The target is the PTS lactose/cellobiose transporter subunit IIA from Entomoplasmatales.

Target sequence: MEKVSTIDISMQLIGISGDSKATALVAIKKAKSGDFDKAWELCNTAKEKLTEVHKIHAEIIQTEAAGKNYDINTLYIHAQDHFTSAMIINDLAENIIELYELNKK

Starting minibinder: NVEMIEALLRLAKKYIGDGEEIEEKAKEYEAMEDEDSEERKELKSEIEVDADILKIKLEDLAEAAVVIAIEINQ

A model of the two together, with the target as the first chain:
């Protein structure tokens, strides 16, 4: 059984997830400084970037369900951590921005 | 593994491109005659946001390089 290379998909996950995560973190920074218009704009941008990562992750699941084996290595595992981190930070960013807005009022 | 290094370099080149885009915005910002315009203020905000995002992405890139070094040395 031939293993599927994970180098390209790992770097895609790191790059796109990292971009989404960074955007969401800066969104929180803008909310902290009281710039809520920019904070929500960036939060929405981060979610749009995350949609692309979800498509990549769905392909991984479908390939594994089809019985093909990805070559699991340290880079691939690290890339999955970036995906999970981006999801978590995107989910929390909305709540943190809302908390800053409530606290400002 | 040469493939991992090449993939890392491709991401690094993309982030260098991000930096070049920020530099172009900075040149545009400095060239604007009306220093108090809303357009100039917005461009400054864009530059600051883009720089903050790129800084975090560069930290991620450095981390990925360490991971690749570990994988190659196994």
């Amino acid at each position: 059984m031939e293993k599927v290379s994970t180098i390209d998909i790992s770097m895609q996950l790191i790059g796109i997830s990292g971009d989404s995560k960074a955007t969401a973190l800066v969104a929180i920074k803008k909310a902290k400084s009281g710039d809520f218009d920019k904070a929500w704009e960036l939060c929405n941008t981060a979610k749009e970037k995350l949609t692309e990562v979800h498509k990549i992750h769905a392909e991984i699941i479908q390939t594994e369900a089809a019985g093909k084996n990805y070559d699991i290595n340290t880079l691939y595992i690290h890339a999955q951590d970036h995906f999970t981190s981006a999801m978590i930070i995107n989910d929390l960013a909305e709540n943190i921005i809302e908390l800053y807005e409530l606290n400002k009022k | 593994n040469v493939e991992m290094i090449e993939a890392l370099l491709r991401l690094a080149k993309k982030y260098i491109g991000d930096g070049e885009e920020i530099e172009e915005k900075a040149k545009e910002y400095e060239a604007m005659e009306d220093e108090d315009s809303e357009e100039r203020k917005e461009l400054k905000s864009e530059i600051e946001v883009d720089a903050d995002i790129l800084k975090i992405k560069l930290e991620d890139l450095a981390e990925a390089a360490v991971v690749i070094a570990i994988e190659i040395n196994q």

All structures and changes in binding described here are computed predictions, not measurements.

## Step 1: position 67

Relative to the starting design, a binder with phenylalanine in place of Val67 probably binds about the same. Val67, in the binder's second helix, rests against the target's Thr74, Leu75 and His78. The phenyl ring keeps Thr74 and His78 but gives up Leu75. The site appears to have room for a larger nonpolar group without rewarding it. The starting design remains the current lead.

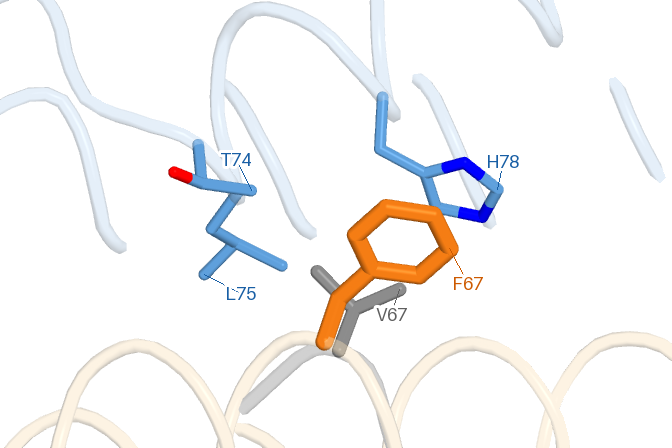
Phenylalanine (orange) in place of the binder's Val67 (gray), with the target's Thr74, Leu75 and His78 in blue. The close-ups each come from a single predicted structure, whose polar contacts are dashed; the discussion ignores those that don't recur across predictions.

## Step 2: position 67

The binder with histidine in place of Val67 is predicted to be a far weaker hit than the current lead. Valine lies against the target's Thr74, Leu75 and His78, but the histidine variant cannot be placed on the target reliably, so there are no new contacts to compare. Since the larger phenylalanine is tolerated, polarity is a likelier cause than size: burying a histidine strips water from its ring nitrogens, which then need other hydrogen-bond partners. Valine stays.

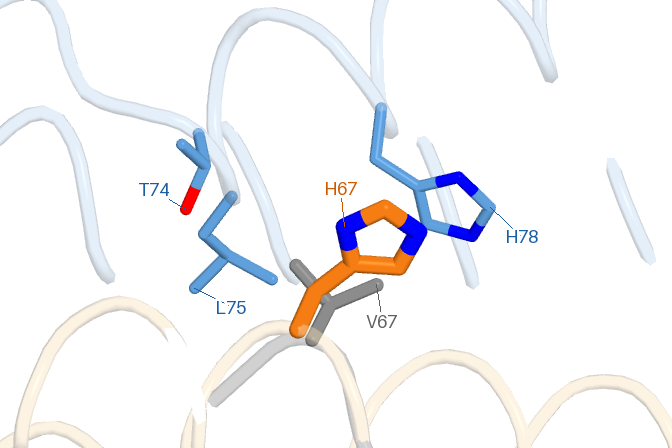
Histidine in place of the binder's Val67, with the target's Thr74, Leu75 and His78.

## Step 3: position 49

Leucine in place of Val49 likely disfavors complex formation, and by a wide margin. This valine, earlier in the second helix, touches the target's Lys38 and Leu42. Leucine still meets Leu42 and trades Lys38 for Val26. Those are reasonable partners for a nonpolar side chain, so the contacts alone do not explain the drop. One possibility is that the longer leucine holds the helix slightly off its seat. The swap is dropped.

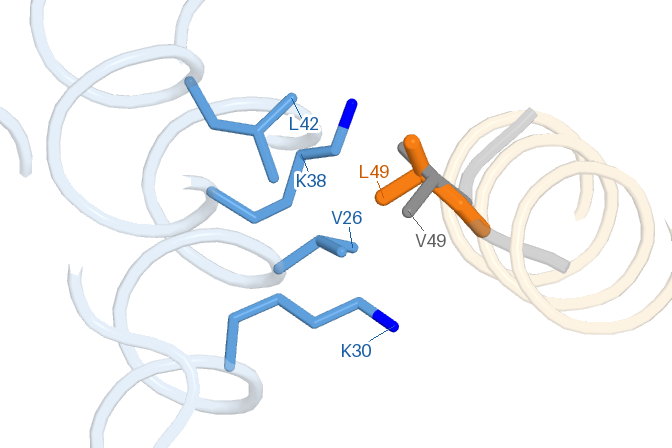
Leucine in place of the binder's Val49, with the target's Val26, Lys30, Lys38 and Leu42.

## Step 4: position 45

With leucine in place of Ser45, the target is expected to be bound better than by the current lead. Ser45 sits about one turn before Val49 in the binder's second helix and only grazes the target's Lys30 and Lys38. Leucine is long enough to settle against both. Although lysine ends in a charge, its stem is a hydrocarbon chain that can serve as a nonpolar surface. The gain plausibly comes from covering those stems, perhaps helped by leucine's greater preference for a helix. This variant becomes the current lead.

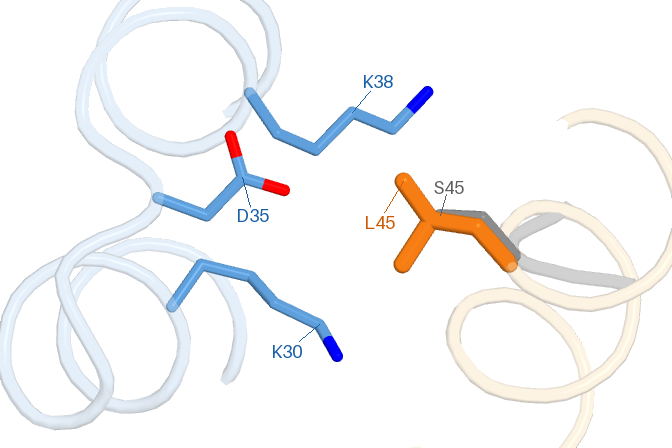
Leucine in place of the binder's Ser45, with the target's Lys30, Asp35 and Lys38.

## Step 5: position 1

The model suggests that leucine in place of Asn1 leaves affinity for the target much lower than before. Asn1, just ahead of the binder's first helix, brushes the target's Ile7, while leucine makes no lasting contact with the target. Elsewhere, the binder's Glu71 gains contact with the target's Thr74 and a hydrogen bond to the backbone of Leu75.

These small changes do not account for so large a loss. Asparagine often caps the start of a helix by accepting a hydrogen bond from the backbone, which leucine's side chain cannot do, so the cause may lie in the binder's own structure. Asn1 is retained.

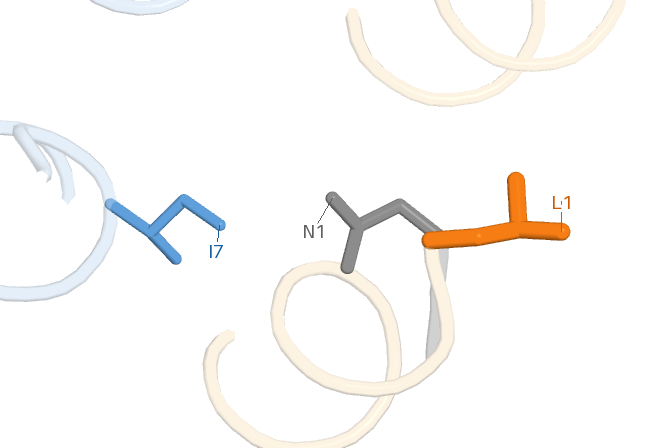
Leucine in place of the binder's Asn1, with the target's Ile7.

## Step 6: position 68

In silico, the variant with threonine in place of Ile68 falls well below the current lead in affinity. Ile68, late in the second helix, presses against the target's Leu75, whereas threonine only skims Leu75 and Met11. The binder's first helix is affected too: Met4 loses the target's Leu75 and Leu11 loses the target's Met11, which the binder's Leu8 now touches.

Threonine is branched like isoleucine but is smaller and carries a hydroxyl. It probably loosens a hydrophobic cluster shared by both binder helices and the target. The lead keeps its isoleucine.

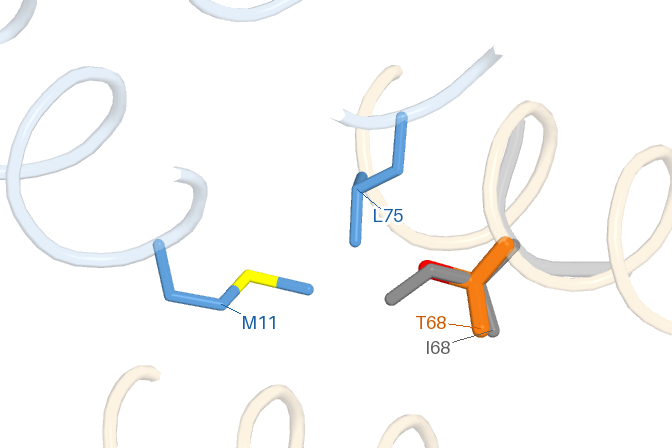
Threonine in place of the binder's Ile68, with the target's Met11 and Leu75.

## Step 7: position 11

Relative to the current lead, a binder with asparagine in place of Leu11 probably binds far worse. From the first helix, Leu11 covers the target's Met11 and Gly15. Asparagine still touches Met11 and even forms a hydrogen bond to its backbone, but it no longer reaches Gly15. Farther away, the binder's Asp52 loses contact with the target's Val26.

A glycine leaves a shallow hollow on a helix surface, which a leucine can fill. The new hydrogen bond seems to be poor compensation for that nonpolar fit, and the swap is not kept.

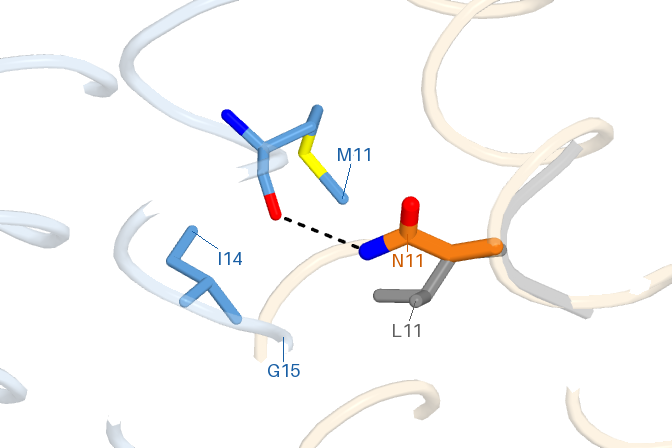
Asparagine in place of the binder's Leu11, with the target's Met11, Ile14 and Gly15.

## Step 8: position 4

The binder with tyrosine in place of Met4 is predicted to be a stronger hit than the current lead. Met4, near the start of the first helix, lies against the target's Ile7 and Leu75. Tyrosine preserves both contacts and adds a hydrogen bond to Asn73, in a target loop. The ring suits the nonpolar patch, and the hydroxyl suits a polar neighbor at its edge. The likely lesson is that a hydrogen bond helps when the hydrophobic contacts survive alongside it. The current lead now carries Tyr4 and Leu45.

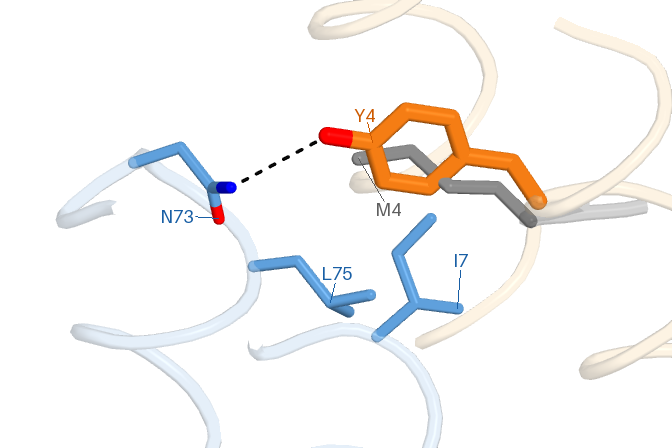
Tyrosine in place of the binder's Met4, with the target's Ile7, Asn73 and Leu75.

## Step 9: position 15

Proline in place of Tyr15 likely disfavors complex formation strongly. Tyr15, in the binder's first helix, makes only glancing contact with the target's Gly15, and proline has no consistent contact at all. The binder's Leu11 also loses its hold on Gly15, while Glu71 picks up a hydrogen bond to the backbone of the target's Leu75.

Proline lacks the backbone amide hydrogen that a helix relies on. A distorted first helix, which would displace Leu11, is a more plausible cause than the loss of tyrosine's faint contact. Tyr15 stays.

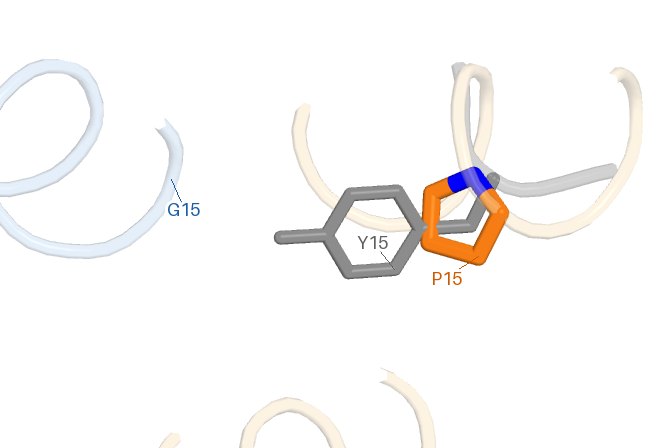
Proline in place of the binder's Tyr15, with the target's Gly15.

## Step 10: position 20

With lysine in place of Glu20, the target is expected to be bound about as well as by the current lead. Neither side chain at this position in the first helix engages the target. Reversing the charge seems to matter little away from the interface, and the lead is unchanged.

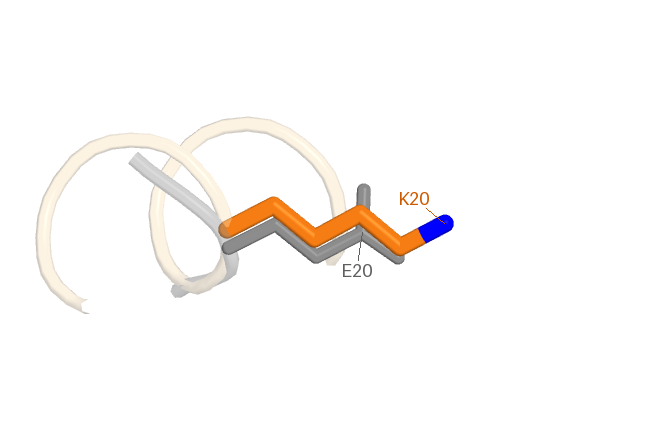
Lysine in place of the binder's Glu20, with no target residue near enough to draw.

## Step 11: position 32

The model suggests that isoleucine in place of Met32 leaves affinity about where it was. The position lies in the loop joining the binder's helices, and neither residue stays in contact with the target. One nonpolar side chain presumably serves as well as the other here. Methionine remains.

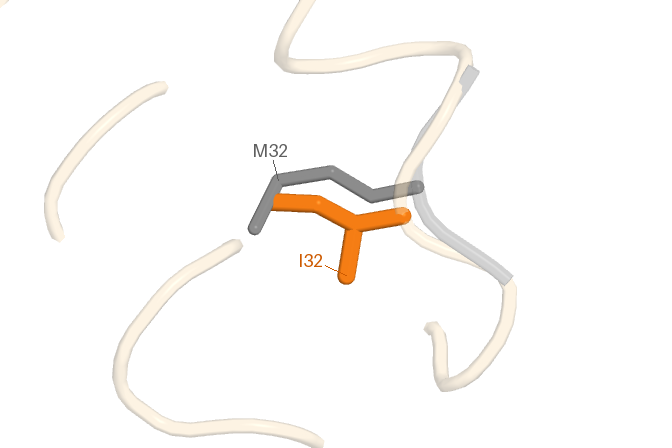
Isoleucine in place of the binder's Met32, with no target residue close by.

## Step 12: position 51

In silico, the variant with serine in place of Ala51 is on par with the current lead in affinity. Position 51 is in the second helix, beside the interface residue Asp52, yet neither alanine nor serine makes lasting contact with the target. Successive residues in a helix point in different directions, which probably explains why the added hydroxyl has so little effect. The swap is not carried forward.

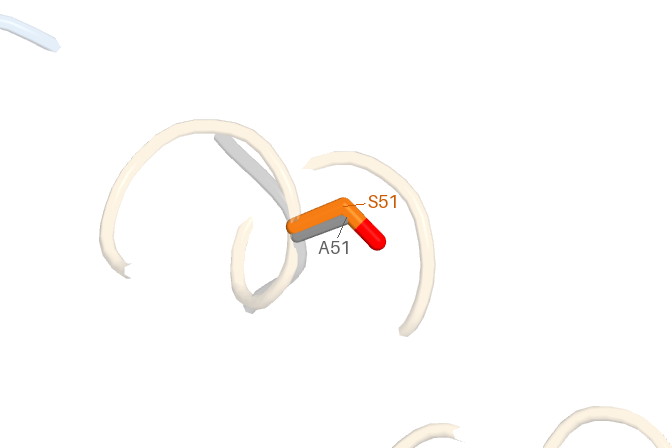
Serine in place of the binder's Ala51, with no target residue within drawing range.

## Step 13: position 21

Relative to the current lead, a binder with alanine in place of Glu21 probably binds about the same. This first-helix position is clear of the target before and after the swap. Alanine suits a helix, and the lost charge had no steady partner on the target. The lead keeps Glu21.

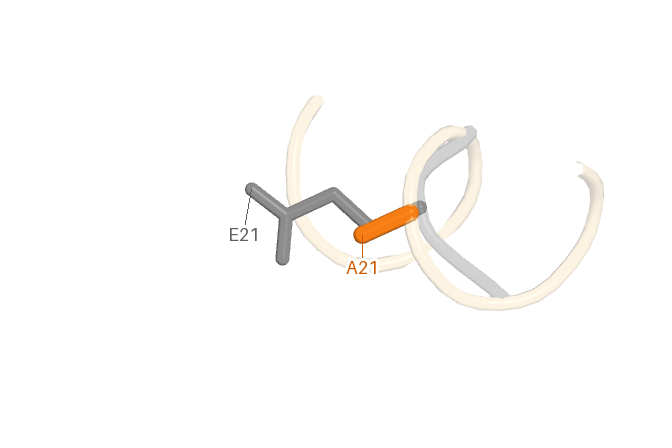
Alanine in place of the binder's Glu21, with no neighboring target residue to show.

## Step 14: position 71

The binder with aspartate in place of Glu71 is predicted to be a comparable hit to the current lead. At the end of the second helix, Glu71 leans on the target's Asn73 and forms hydrogen bonds to the side chain and backbone of Thr74. The shorter aspartate leaves Asn73 but keeps those bonds, sits against Thr74 and adds a bond to the backbone of Leu75. The binder's Glu3 also gains a hydrogen bond to the target's Ser5.

The extra bonds bring no clear benefit. What appears to count is a carboxylate reaching Thr74, which either acid supplies. Glutamate stays.

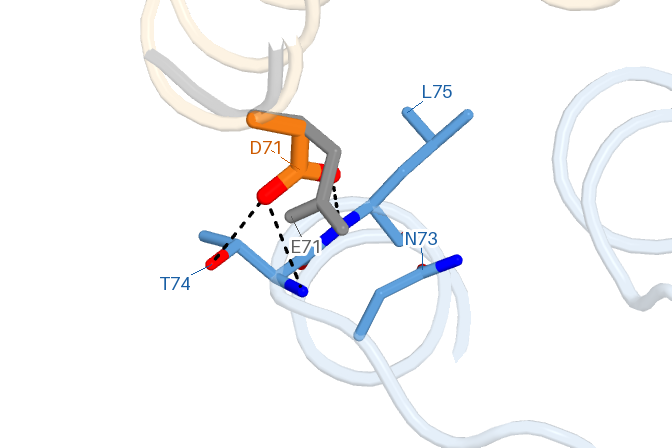
Aspartate in place of the binder's Glu71, with the target's Asn73, Thr74 and Leu75.

## Step 15: position 4

Arginine in place of Tyr4 likely disfavors complex formation. Tyrosine contacts the target's Ile7 and Leu75 and forms a hydrogen bond to Asn73, whereas arginine retains only Ile7. The binder's Glu71 shifts as well, giving up Asn73 and its bond to the Thr74 side chain while gaining contact with Leu75 and a bond to that residue's backbone.

Methionine and tyrosine both reach Leu75 from this position, and a flexible, charged side chain seems less suited to covering it. Tyrosine is retained.

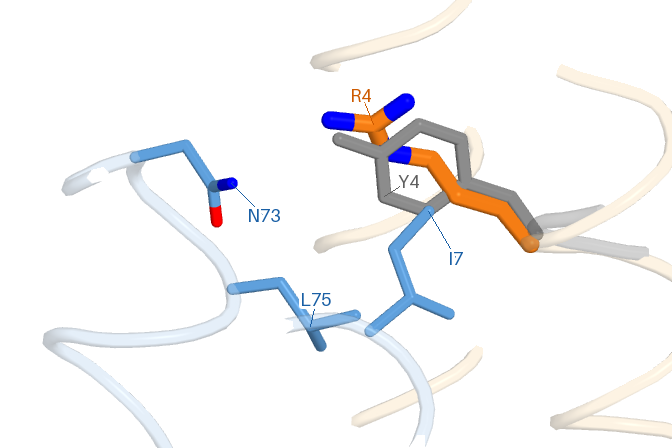
Arginine in place of the binder's Tyr4, with the target's Ile7, Asn73 and Leu75.

## Step 16: position 67

With glutamine in place of Val67, the target is expected to be bound worse than by the current lead. Glutamine keeps valine's contacts with the target's Leu75 and His78 but loses Thr74, and its amide finds no hydrogen-bond partner on the target. A new contact between the binder's Ala64 and the target's Ile14 does not make up the difference. Taken with the phenylalanine and histidine results, this suggests that the site cares more about nonpolar character than about size. Valine stays.

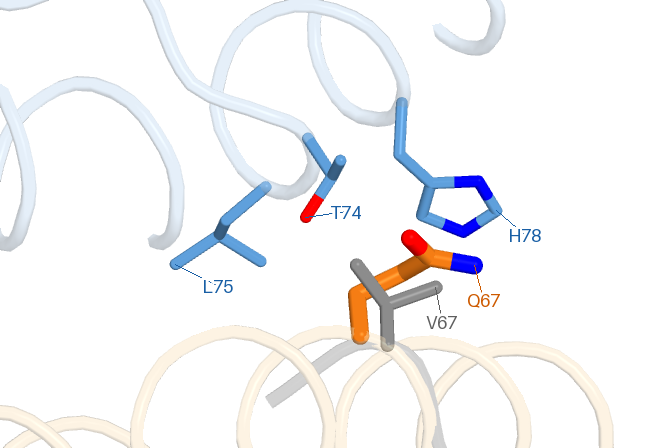
Glutamine in place of the binder's Val67, with the target's Thr74, Leu75 and His78.

## The resulting design

The best design overall has leucine in place of Ser45 and tyrosine in place of Met4. It is predicted to bind better than the starting design, with a confidently modelled interface.

Final sequence: NVEYIEALLRLAKKYIGDGEEIEEKAKEYEAMEDEDSEERKELKLEIEVDADILKIKLEDLAEAAVVIAIEINQ

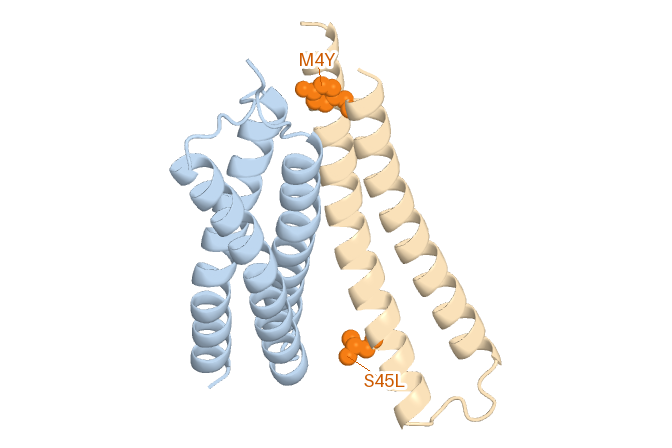
The whole final complex, with the target in pale blue, the binder in pale orange and the changed side chains, Tyr4 and Leu45, as orange spheres.

## What this target wants from a binder

The predictions favor nonpolar cover over the target's Ile7, Met11, Gly15 and Leu75, supplied by the binder's Tyr4, Ala7, Leu11, Val67 and Ile68. Tyrosine does best of the residues tried at position 4, where it also bonds to the target's Asn73, and position 67 accepts valine or phenylalanine. Across the interface, they favor leucine at 45 against the target's Lys30 and Lys38, and the compact valine at 49, which in the final model meets the target's Val26 and Leu42. At position 71, either acid can form hydrogen bonds to the target's Thr74.

Other modelled contacts are never varied, so their importance is untested. The binder's Ile53 and Ile56 cover the target's Ala22, Thr23, Leu25 and Val26 between them. Salt bridges join the binder's Arg10, Asp52, Lys57 and Asp60 to the target's Asp8, Lys29, Asp19 and Lys21, respectively.

The predictions argue against polar side chains at binder positions 11, 67 and 68, arginine at 4, leucine at 1 or 49, and proline within the first helix at 15. The swaps at 20, 21, 32 and 51, which lie off the interface, leave predicted binding about the same.